Substitutions in a nanobody designed against an EthD domain-containing protein

The target was an EthD domain-containing protein from Actinomycetes.

Target sequence: MYDIVVIYRRPADPGAFDRYYRETHVPLVLAIPELVEFIWNKVDSTDPDAPYVIARLTYPDAETAGRASNSPEGLTCSADVANFGQAGSVAYGSERQPVAGR

Starting nanobody, numbered sequentially along the chain: EVQLVESGGGLVQPGGSLRLSCAASGVTFSDNIMGWFRQAPGKGREFVATHGLDGNVDRTNYADSVKGRFTISRDNAGNSVYLQMNSLRAEDTAVYYCLFREVSGRNPFESTFYWGQGTQVTVSS

Backbone model:
């Protein structure tokens, strides 16, 4: 499994961010081909420099993540960030390192 | 660093044609995606068309709303992308943005998206 982690800085209007993200951005993400899982977390911190939201998109592998990100749907999601992520964002690809169940 | 310059926008009557151009400079890699998004007032950016170069295959994709009317193409060097827009309609009115992205099989999220400044297309009688 391969994870894309997207980290959003704290927006000027968190309520507007949340509404737009939930109502508009999430449906665009769910349209991305070959996406295995998508979650978003609100960071639990009072530090003004802490990230606001961390999102995780899961794909079977790095090659699939690359193909999906460069699809029309993936490019549409990247373009949509300009509509709610003005405070800044960064994305990282990460390869899962499994830990034994014992 | 890649820089993009769009041109070819303007005012045209319904049913008319325009050809948009986008020139990329600073390109050092062969596998890339170039294309066009558009943004009407009060709306988000909308996918229009892409042309990808991924080693062995040229790939084109079009939004359903423009299929059969718009044609995307690249020059021989792959440094410029064109959008031939025929049978234009009022709903095609928007700012059209050129897109450039490096295609990587390793980690596409470390590659930078580049956007042009946009060129206005207005379809009005």
């Amino acid at each position: 499994m391969y994870d894309i982690v997207v980290i959003y800085r704290r927006p000027a209007d968190p309520g507007a961010f949340d509404r737009y993200y939930r109502e508009t951005h999430v449906p665009l993400v769910l349209a991305i081909p070959e996406l295995v899982e998508f979650i978003w977390n609100k960071v639990d911190s009072t530090d003004p420099d802490a990230p606001y939201v961390i999102a995780r998109l899961t794909y079977p592998d790095a090659e699939t993540a690359g193909r999906a990100s460069n699809s029309p749907e993936g490019l549409t999601c990247s373009a949509d960030v300009a509509n709610f992520g003005q405070a800044g964002s960064v994305a990282y690809g990460s390869e899962r390192q499994p830990v034994a169940g014992r | 660093e890649v820089q993009l310059v769009e041109s070819g926008g303007g005012l045209v009557q319904p049913g008319g044609s325009l050809r948009l151009s986008c020139a990329a400079s600073g390109v050092t890699f062969s596998d890339n995606i170039m294309g066009w998004f558009r943004q009407a007032p009060g709306k988000g950016r909308e996918f229009v068309a892409t042309h990808g170069l991924d080693g062995n295959v040229d790939r084109t994709n079009y939004a359903d709303s423009v299929k059969g009317r718009f044609t995307i193409s690249r020059d021989n060097a792959g440094n410029s992308v064109y959008l031939q827009m025929n049978s234009l309609r009022a709903e095609d009115t928007a700012v059209y943005y050129c897109l450039f992205r490096e295609v990587s099989g390793r980690n596409p999220f470390e590659s930078t998206f580049y956007w042009g400044q946009g060129t206005q297309v207005t379809v009005s009688s």

All structures and binding outcomes are predictions from modelled interfaces, not measurements.

Grafting Ile33Asn (CDR1) and Leu99Ile (CDR3) onto the starting nanobody left its predicted grip about unchanged. Ile33 had packed against target Asn70, whereas Asn33 hydrogen-bonded to that residue's backbone and, like Ile99, reached target Leu75. The pose shifted, adding contacts elsewhere but separating binder Phe37 from Leu75. Gains and losses may have cancelled, and the starting sequence remained the working design.

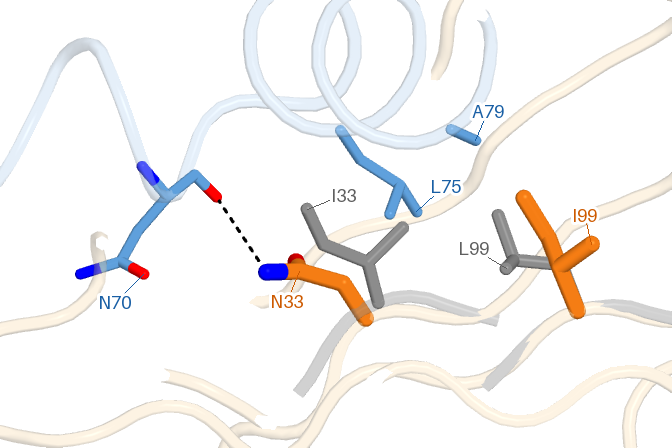
Ile33Asn and Leu99Ile near target Asn70, Leu75 and Ala79, with old side chains in gray overlaid on the new pose, new ones in orange and target residues in blue. In every panel, a dashed line is a polar contact in that particular model; the text follows the consensus of the predictions, so the two can differ.

Ile33Thr and Phe113Tyr, compared with the working design, produced far looser predicted binding. Phe113 in CDR3 had rested on target Leu75 and Ser78, where an added hydroxyl may have been hard to accommodate. The mutant could not be placed reliably, so the cause remained uncertain.

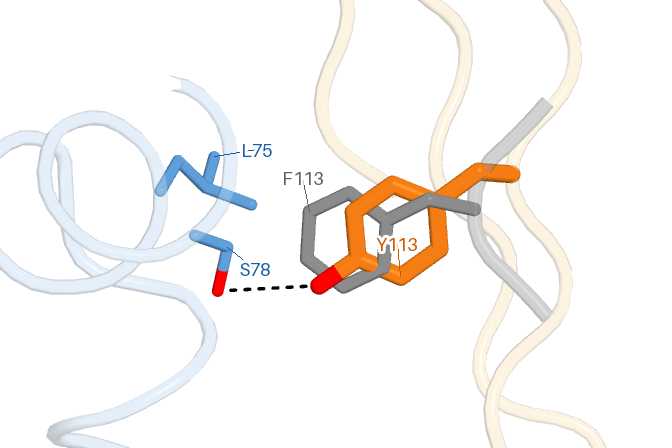
Phe113Tyr with target Leu75 and Ser78.

The complex bearing Leu99Trp and Phe109Ile was predicted to be looser. These substitutions enlarged a CDR3 residue that had no stable contact and removed the ring that packed against the target's strand residues Ile4 and Ala91. No dependable pose emerged to distinguish their effects.

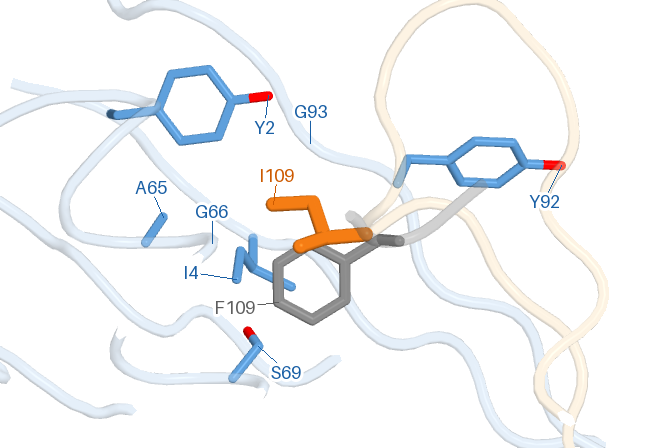
Phe109Ile with target residues including Tyr2, Ile4 and Gly93.

For Thr50Ser (CDR2) and Glu110Asn (CDR3), predicted binding was higher, and this mutant became the working design. Ser50 only grazed target Leu75, as threonine had. Asn110 brushed target Val90 and Ala91, where glutamate had made no lasting contact. A neutral amide may suit that nonpolar spot better than a charge, although such faint contacts explained little.

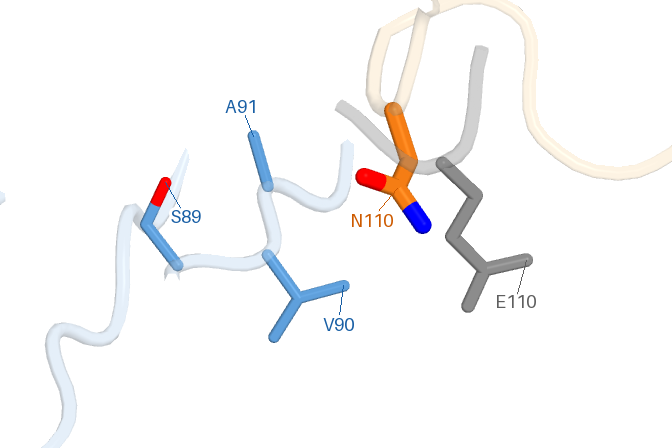
Glu110Asn with target Ser89, Val90 and Ala91.

The mutant carrying Phe109Tyr and Phe113His was predicted to bind more loosely than the working design. Tyr109 hydrogen-bonded to the backbone of target Ala65 but gave up the phenylalanine's packing on Tyr2 and Gly93. His113 hydrogen-bonded to target Ser78 but lost Leu75. The new polar bonds apparently did not repay the lost packing.

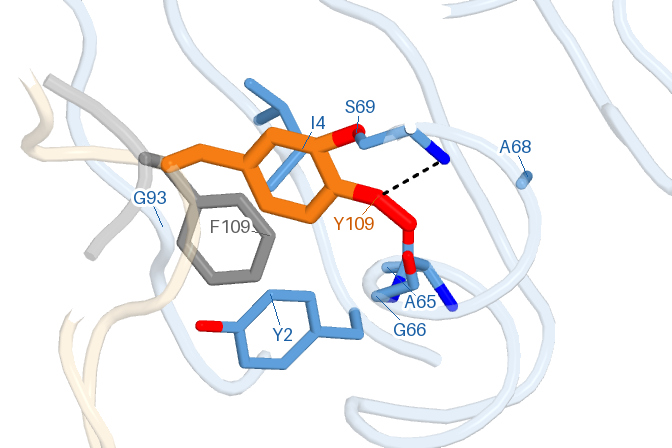
Phe109Tyr with target residues including Ile4, Ala65 and Ser69.

Introducing Asn110Met and Phe113Leu improved the predicted grip, and both were carried forward. The flexible, nonpolar Met110 turned a glancing contact into packing on target Ala91, a plausible source of the gain. The smaller Leu113 stayed against target Ser78 without reaching Leu75.

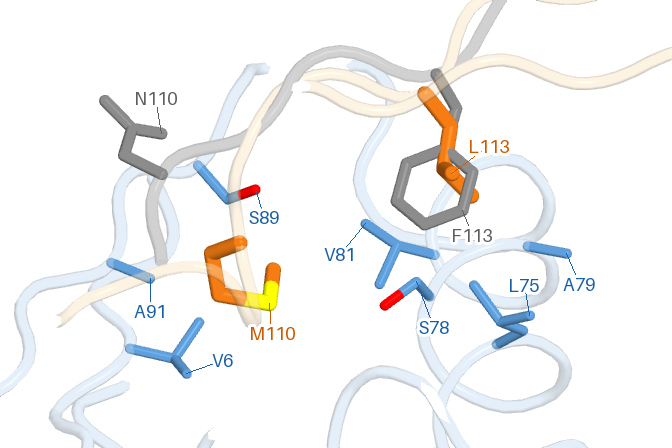
Asn110Met and Phe113Leu with target residues including Leu75, Ser78 and Ala91.

Ile33Thr with Phe109Trp produced roughly equivalent predicted binding, and neither was retained. Thr33 still packed on target Asn70 and added a hydrogen bond to it. The bulkier Trp109 lost the phenylalanine's contacts with target Ile4, Leu57 and Ser69, and binder Pro108 left Gly66. The contacts did not explain why these losses cost so little.

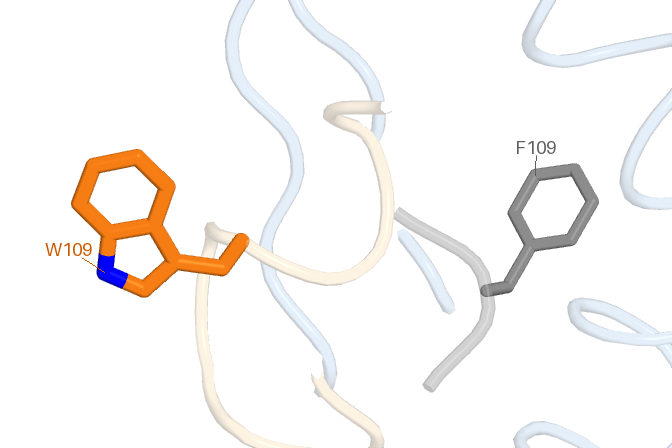
Phe109Trp, with no target residue near enough to be drawn.

The complex bearing Arg106Trp and Pro108Leu, both in CDR3, was predicted to be about as tight as the working design, which was kept. Arg106 had formed a salt bridge with target Glu95 and a backbone hydrogen bond to Tyr2, whereas Trp106 packed on Ala62. Leu108 lay on target Gly66 as proline had, and binder Phe109 gained Ala91. Nonpolar packing may have offset the lost polar bonds.

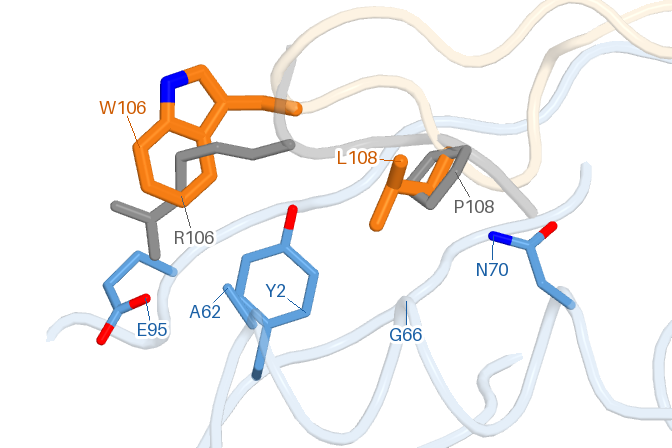
Arg106Trp and Pro108Leu with target residues including Ala62, Gly66 and Glu95.

For Ile33Gln and Phe109Thr, predicted binding was lower. Gln33 kept the packing on target Asn70, hydrogen-bonded to its backbone and reached Leu75. The small, polar Thr109, however, left target Ile4, Leu57 and Ser69 and scarcely met Ala91, making it the likelier liability.

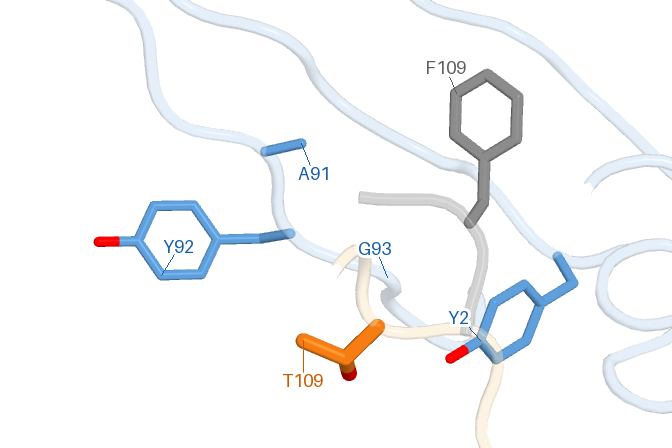
Phe109Thr with target Tyr2, Ala91, Tyr92 and Gly93.

The mutant with the CDR3 pair Asn107His and Leu113Val was expected to bind more loosely than the working design. His107 lost the asparagine's faint contacts with target Tyr2 and Gly93, and the shorter Val113 only skimmed Ser78. Binder Pro108 also left target Gly66, suggesting a less closely seated loop.

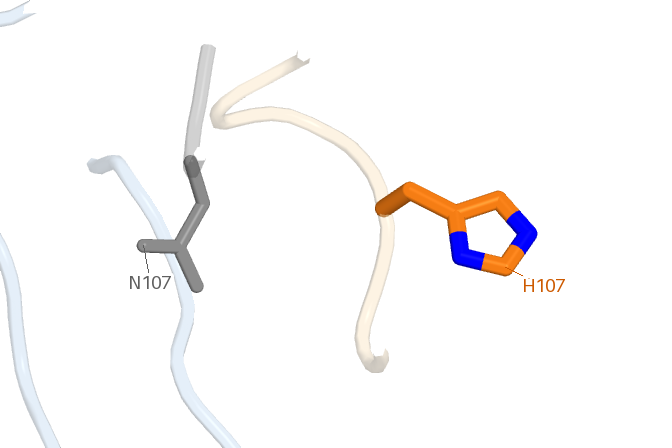
Asn107His, with no target residue within drawing range.

Grafting Arg101Asn and Arg106Trp onto the working design greatly loosened its predicted grip. Arg101 in CDR3 had hydrogen-bonded to target Asn70, Ser78 and the Ser69 backbone, whereas the shorter Asn101 merely brushed Leu75. Trp106 traded the Glu95 salt bridge for packing on target Gly66. The pose shifted, and binder Pro108 and Phe109 lost Gly66 and Ile4, respectively. Because Trp106 had been tolerated alongside Leu108, losing Arg101 was the more probable cause.

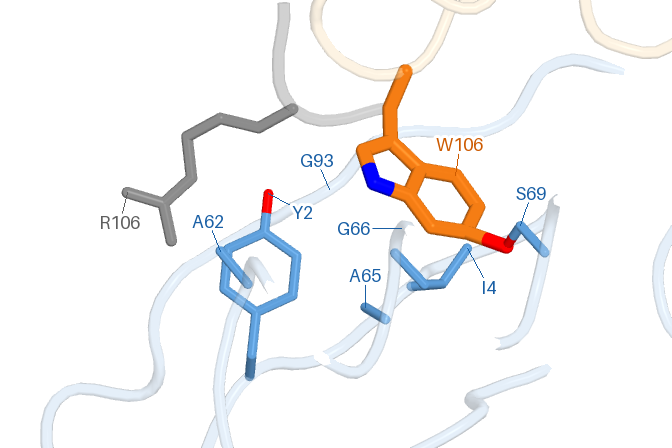
Arg106Trp with target residues including Ala62, Ala65 and Gly66.

Gly52Glu (CDR2) and Pro108His produced tighter predicted binding and entered the working design. Glu52 just reached target Asn70, which glycine had not, and His108 replaced packing on Gly66 with light contact to Gly66 and Asn70. Polar groups could suit the neighborhood of that amide, but these contacts did not account for the gain.

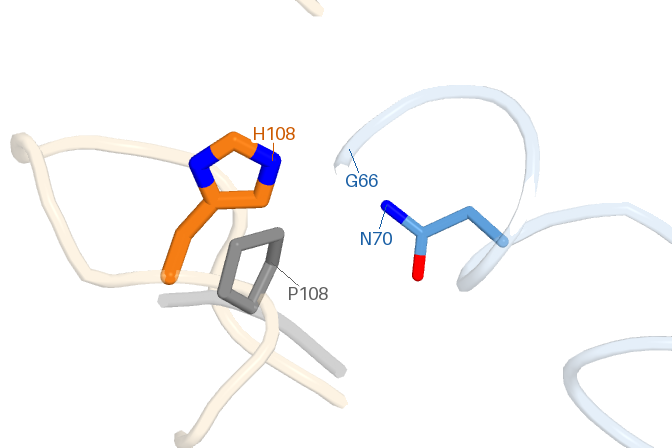
Pro108His with target Gly66 and Asn70.

The complex bearing Phe109Tyr, Met110Asn and Ser111Val was predicted to be tighter, and this mutant became the working design. Tyr109 kept target Tyr2, Ile4 and Gly93 while exchanging the helix residues Gly66 and Ser69 for Ala91. Met110 had packed on target Ala91 and Tyr92, whereas Asn110 packed on Val90 and Ala91 and hydrogen-bonded to the Ala91 backbone. Position 111 made no stable contact in either form. Binder Ile33 and Arg101 also gained Leu75, and Ser104 bonded to Ser69. Tyr109 and Asn110 had appeared together in an earlier mutant with weaker predicted binding, so their value seemingly depended on the surrounding residues.

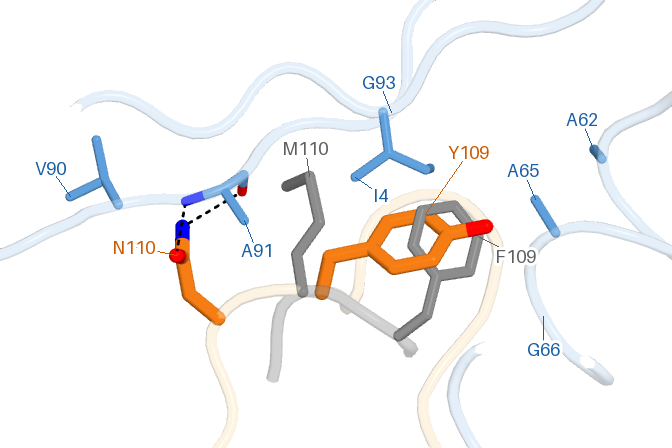
Phe109Tyr and Met110Asn with target residues including Ile4, Val90, Ala91 and Gly93.

For Ser50Tyr, Ser104Val and Leu113Val, predicted binding was lower. The larger Tyr50 bonded to the target's Asn70 backbone and packed on Ser71, Pro72 and Leu75. Val104 in CDR3, lacking a hydroxyl, lost the bond to Ser69, and Val113 contacted Ser78 instead of Ala79. Binder Leu99 and Tyr109 gained contacts, but Ile33 lost Leu75, Tyr109 lost Tyr2 and Asn110 lost Val90. The new contacts appeared to come at the expense of better ones.

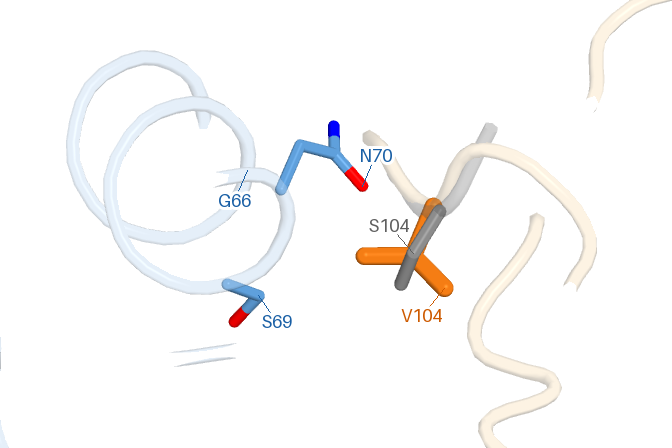
Ser104Val with target Gly66, Ser69 and Asn70.

The mutant carrying Arg101Lys, Ser104Gly and Tyr109Val was predicted to bind more loosely. Lys101 kept the bond to target Asn70 but lost Ser69 and Leu75, perhaps because an amine bridges fewer partners than a guanidinium group. Gly104 lost the serine's bonds to target Ser69 and Asn70, and Val109 retained only Ile4. Binder Glu52 gained a bond to Asn70, while Asn110 left Val90.

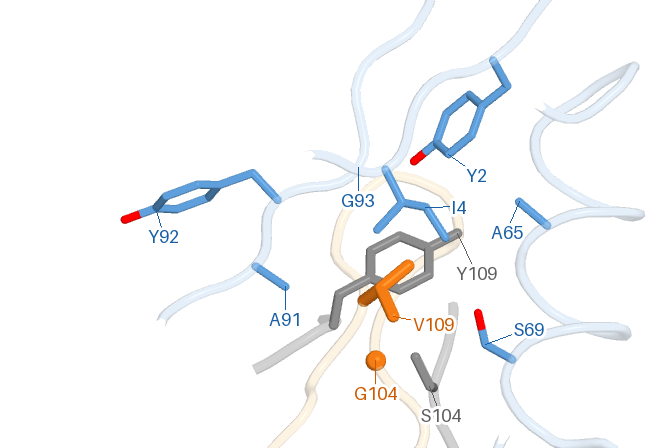
Tyr109Val and Ser104Gly with target residues including Ile4, Ser69 and Ala91.

Introducing Tyr109Gln and Asn110Gln greatly loosened the predicted grip. Neither glutamine held the target strands, and binder Ser104 lost its bonds to Ser69 and Asn70. Replacing the ring and lengthening the neighboring amide may have unseated this stretch of CDR3.

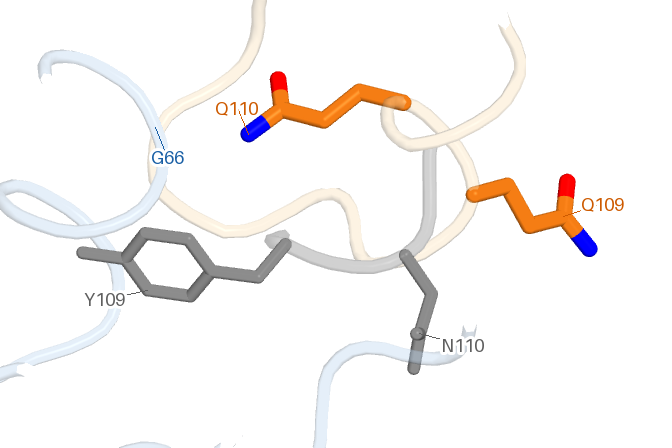
Tyr109Gln and Asn110Gln with target Gly66.

Ser50Ile and Leu113Lys produced far looser predicted binding. Ser50 had lain at the edge of target Leu75, and Leu113 against Ala79. A bulkier branched residue at the former site or a charge at the latter could have disturbed the fit along this helix, but the pose was too uncertain to tell.

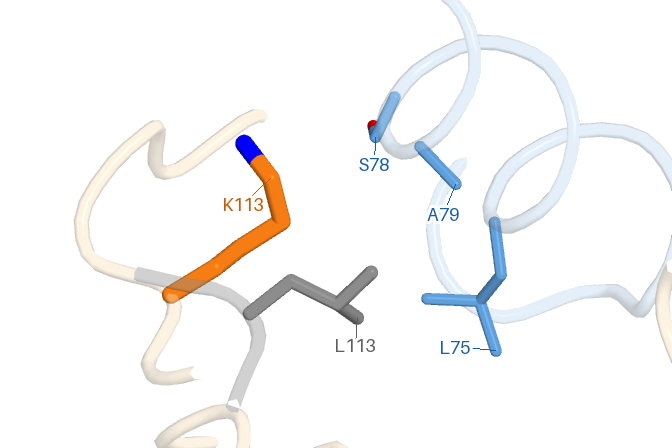
Leu113Lys with target Leu75, Ser78 and Ala79.

The complex bearing Tyr109Pro and Leu113Ile was predicted to be far looser. Pro109 replaced the tyrosine's broad packing with contact to target Tyr92 alone, and Ile113 moved from Ala79 to Ser78. Binder Glu52 engaged Asn70, but Arg101 lost Leu75 and Ser104 lost its hydrogen bonds. Proline's constrained backbone may have reshaped the loop.

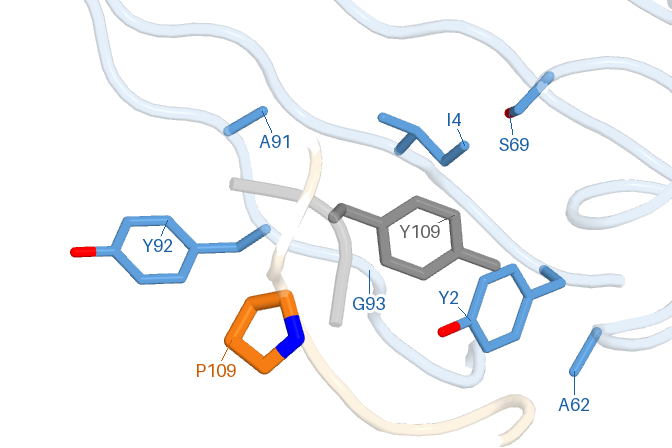
Tyr109Pro with target residues including Tyr2, Ile4 and Tyr92.

The best design carried Thr50Ser, Gly52Glu, Pro108His, Phe109Tyr, Glu110Asn, Ser111Val and Phe113Leu. It was predicted to bind far better than the starting nanobody, through a confidently modelled interface.

Final sequence: EVQLVESGGGLVQPGGSLRLSCAASGVTFSDNIMGWFRQAPGKGREFVASHELDGNVDRTNYADSVKGRFTISRDNAGNSVYLQMNSLRAEDTAVYYCLFREVSGRNHYNVTLYWGQGTQVTVSS

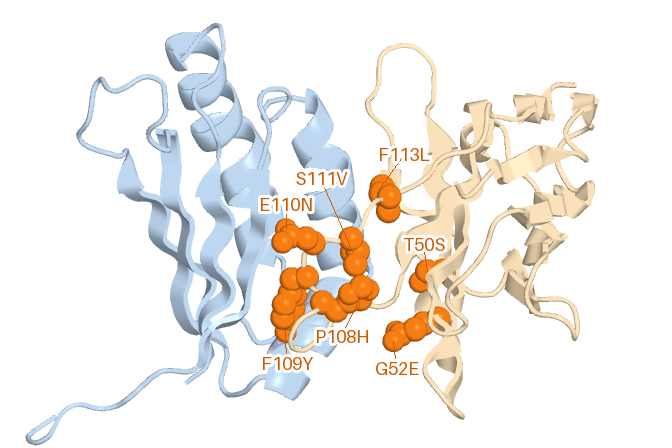
The final complex, with the target in pale blue, the binder in pale orange and side chains that differ from the start as orange spheres.

Although no substitution was tested alone, the predictions favored a binder that spanned the target's strands and helices. On the strands, they favored tyrosine or phenylalanine at binder position 109 over target Tyr2, Ile4, Ala91 and Gly93, and an uncharged residue at 110, ultimately asparagine bonded to the Ala91 backbone. Target Ser69 and Asn70 were best served by hydrogen bonds from binder Arg101 and Ser104. The helical surface from Pro72 to Ala79 took mostly nonpolar packing from binder Ile33, Leu113 and the framework residues Phe37, Phe47 and Trp115, with framework Asn61 also against Pro72. The salt bridge from binder Arg106 to target Glu95 appeared replaceable.

The predictions disfavored mutants with smaller or nonaromatic residues at binder position 109, replacements for Arg101 or Ser104, bulky residues at 50, or polar, charged or beta-branched residues at 113. Added hydrogen bonds generally did not improve predicted binding when established packing was lost.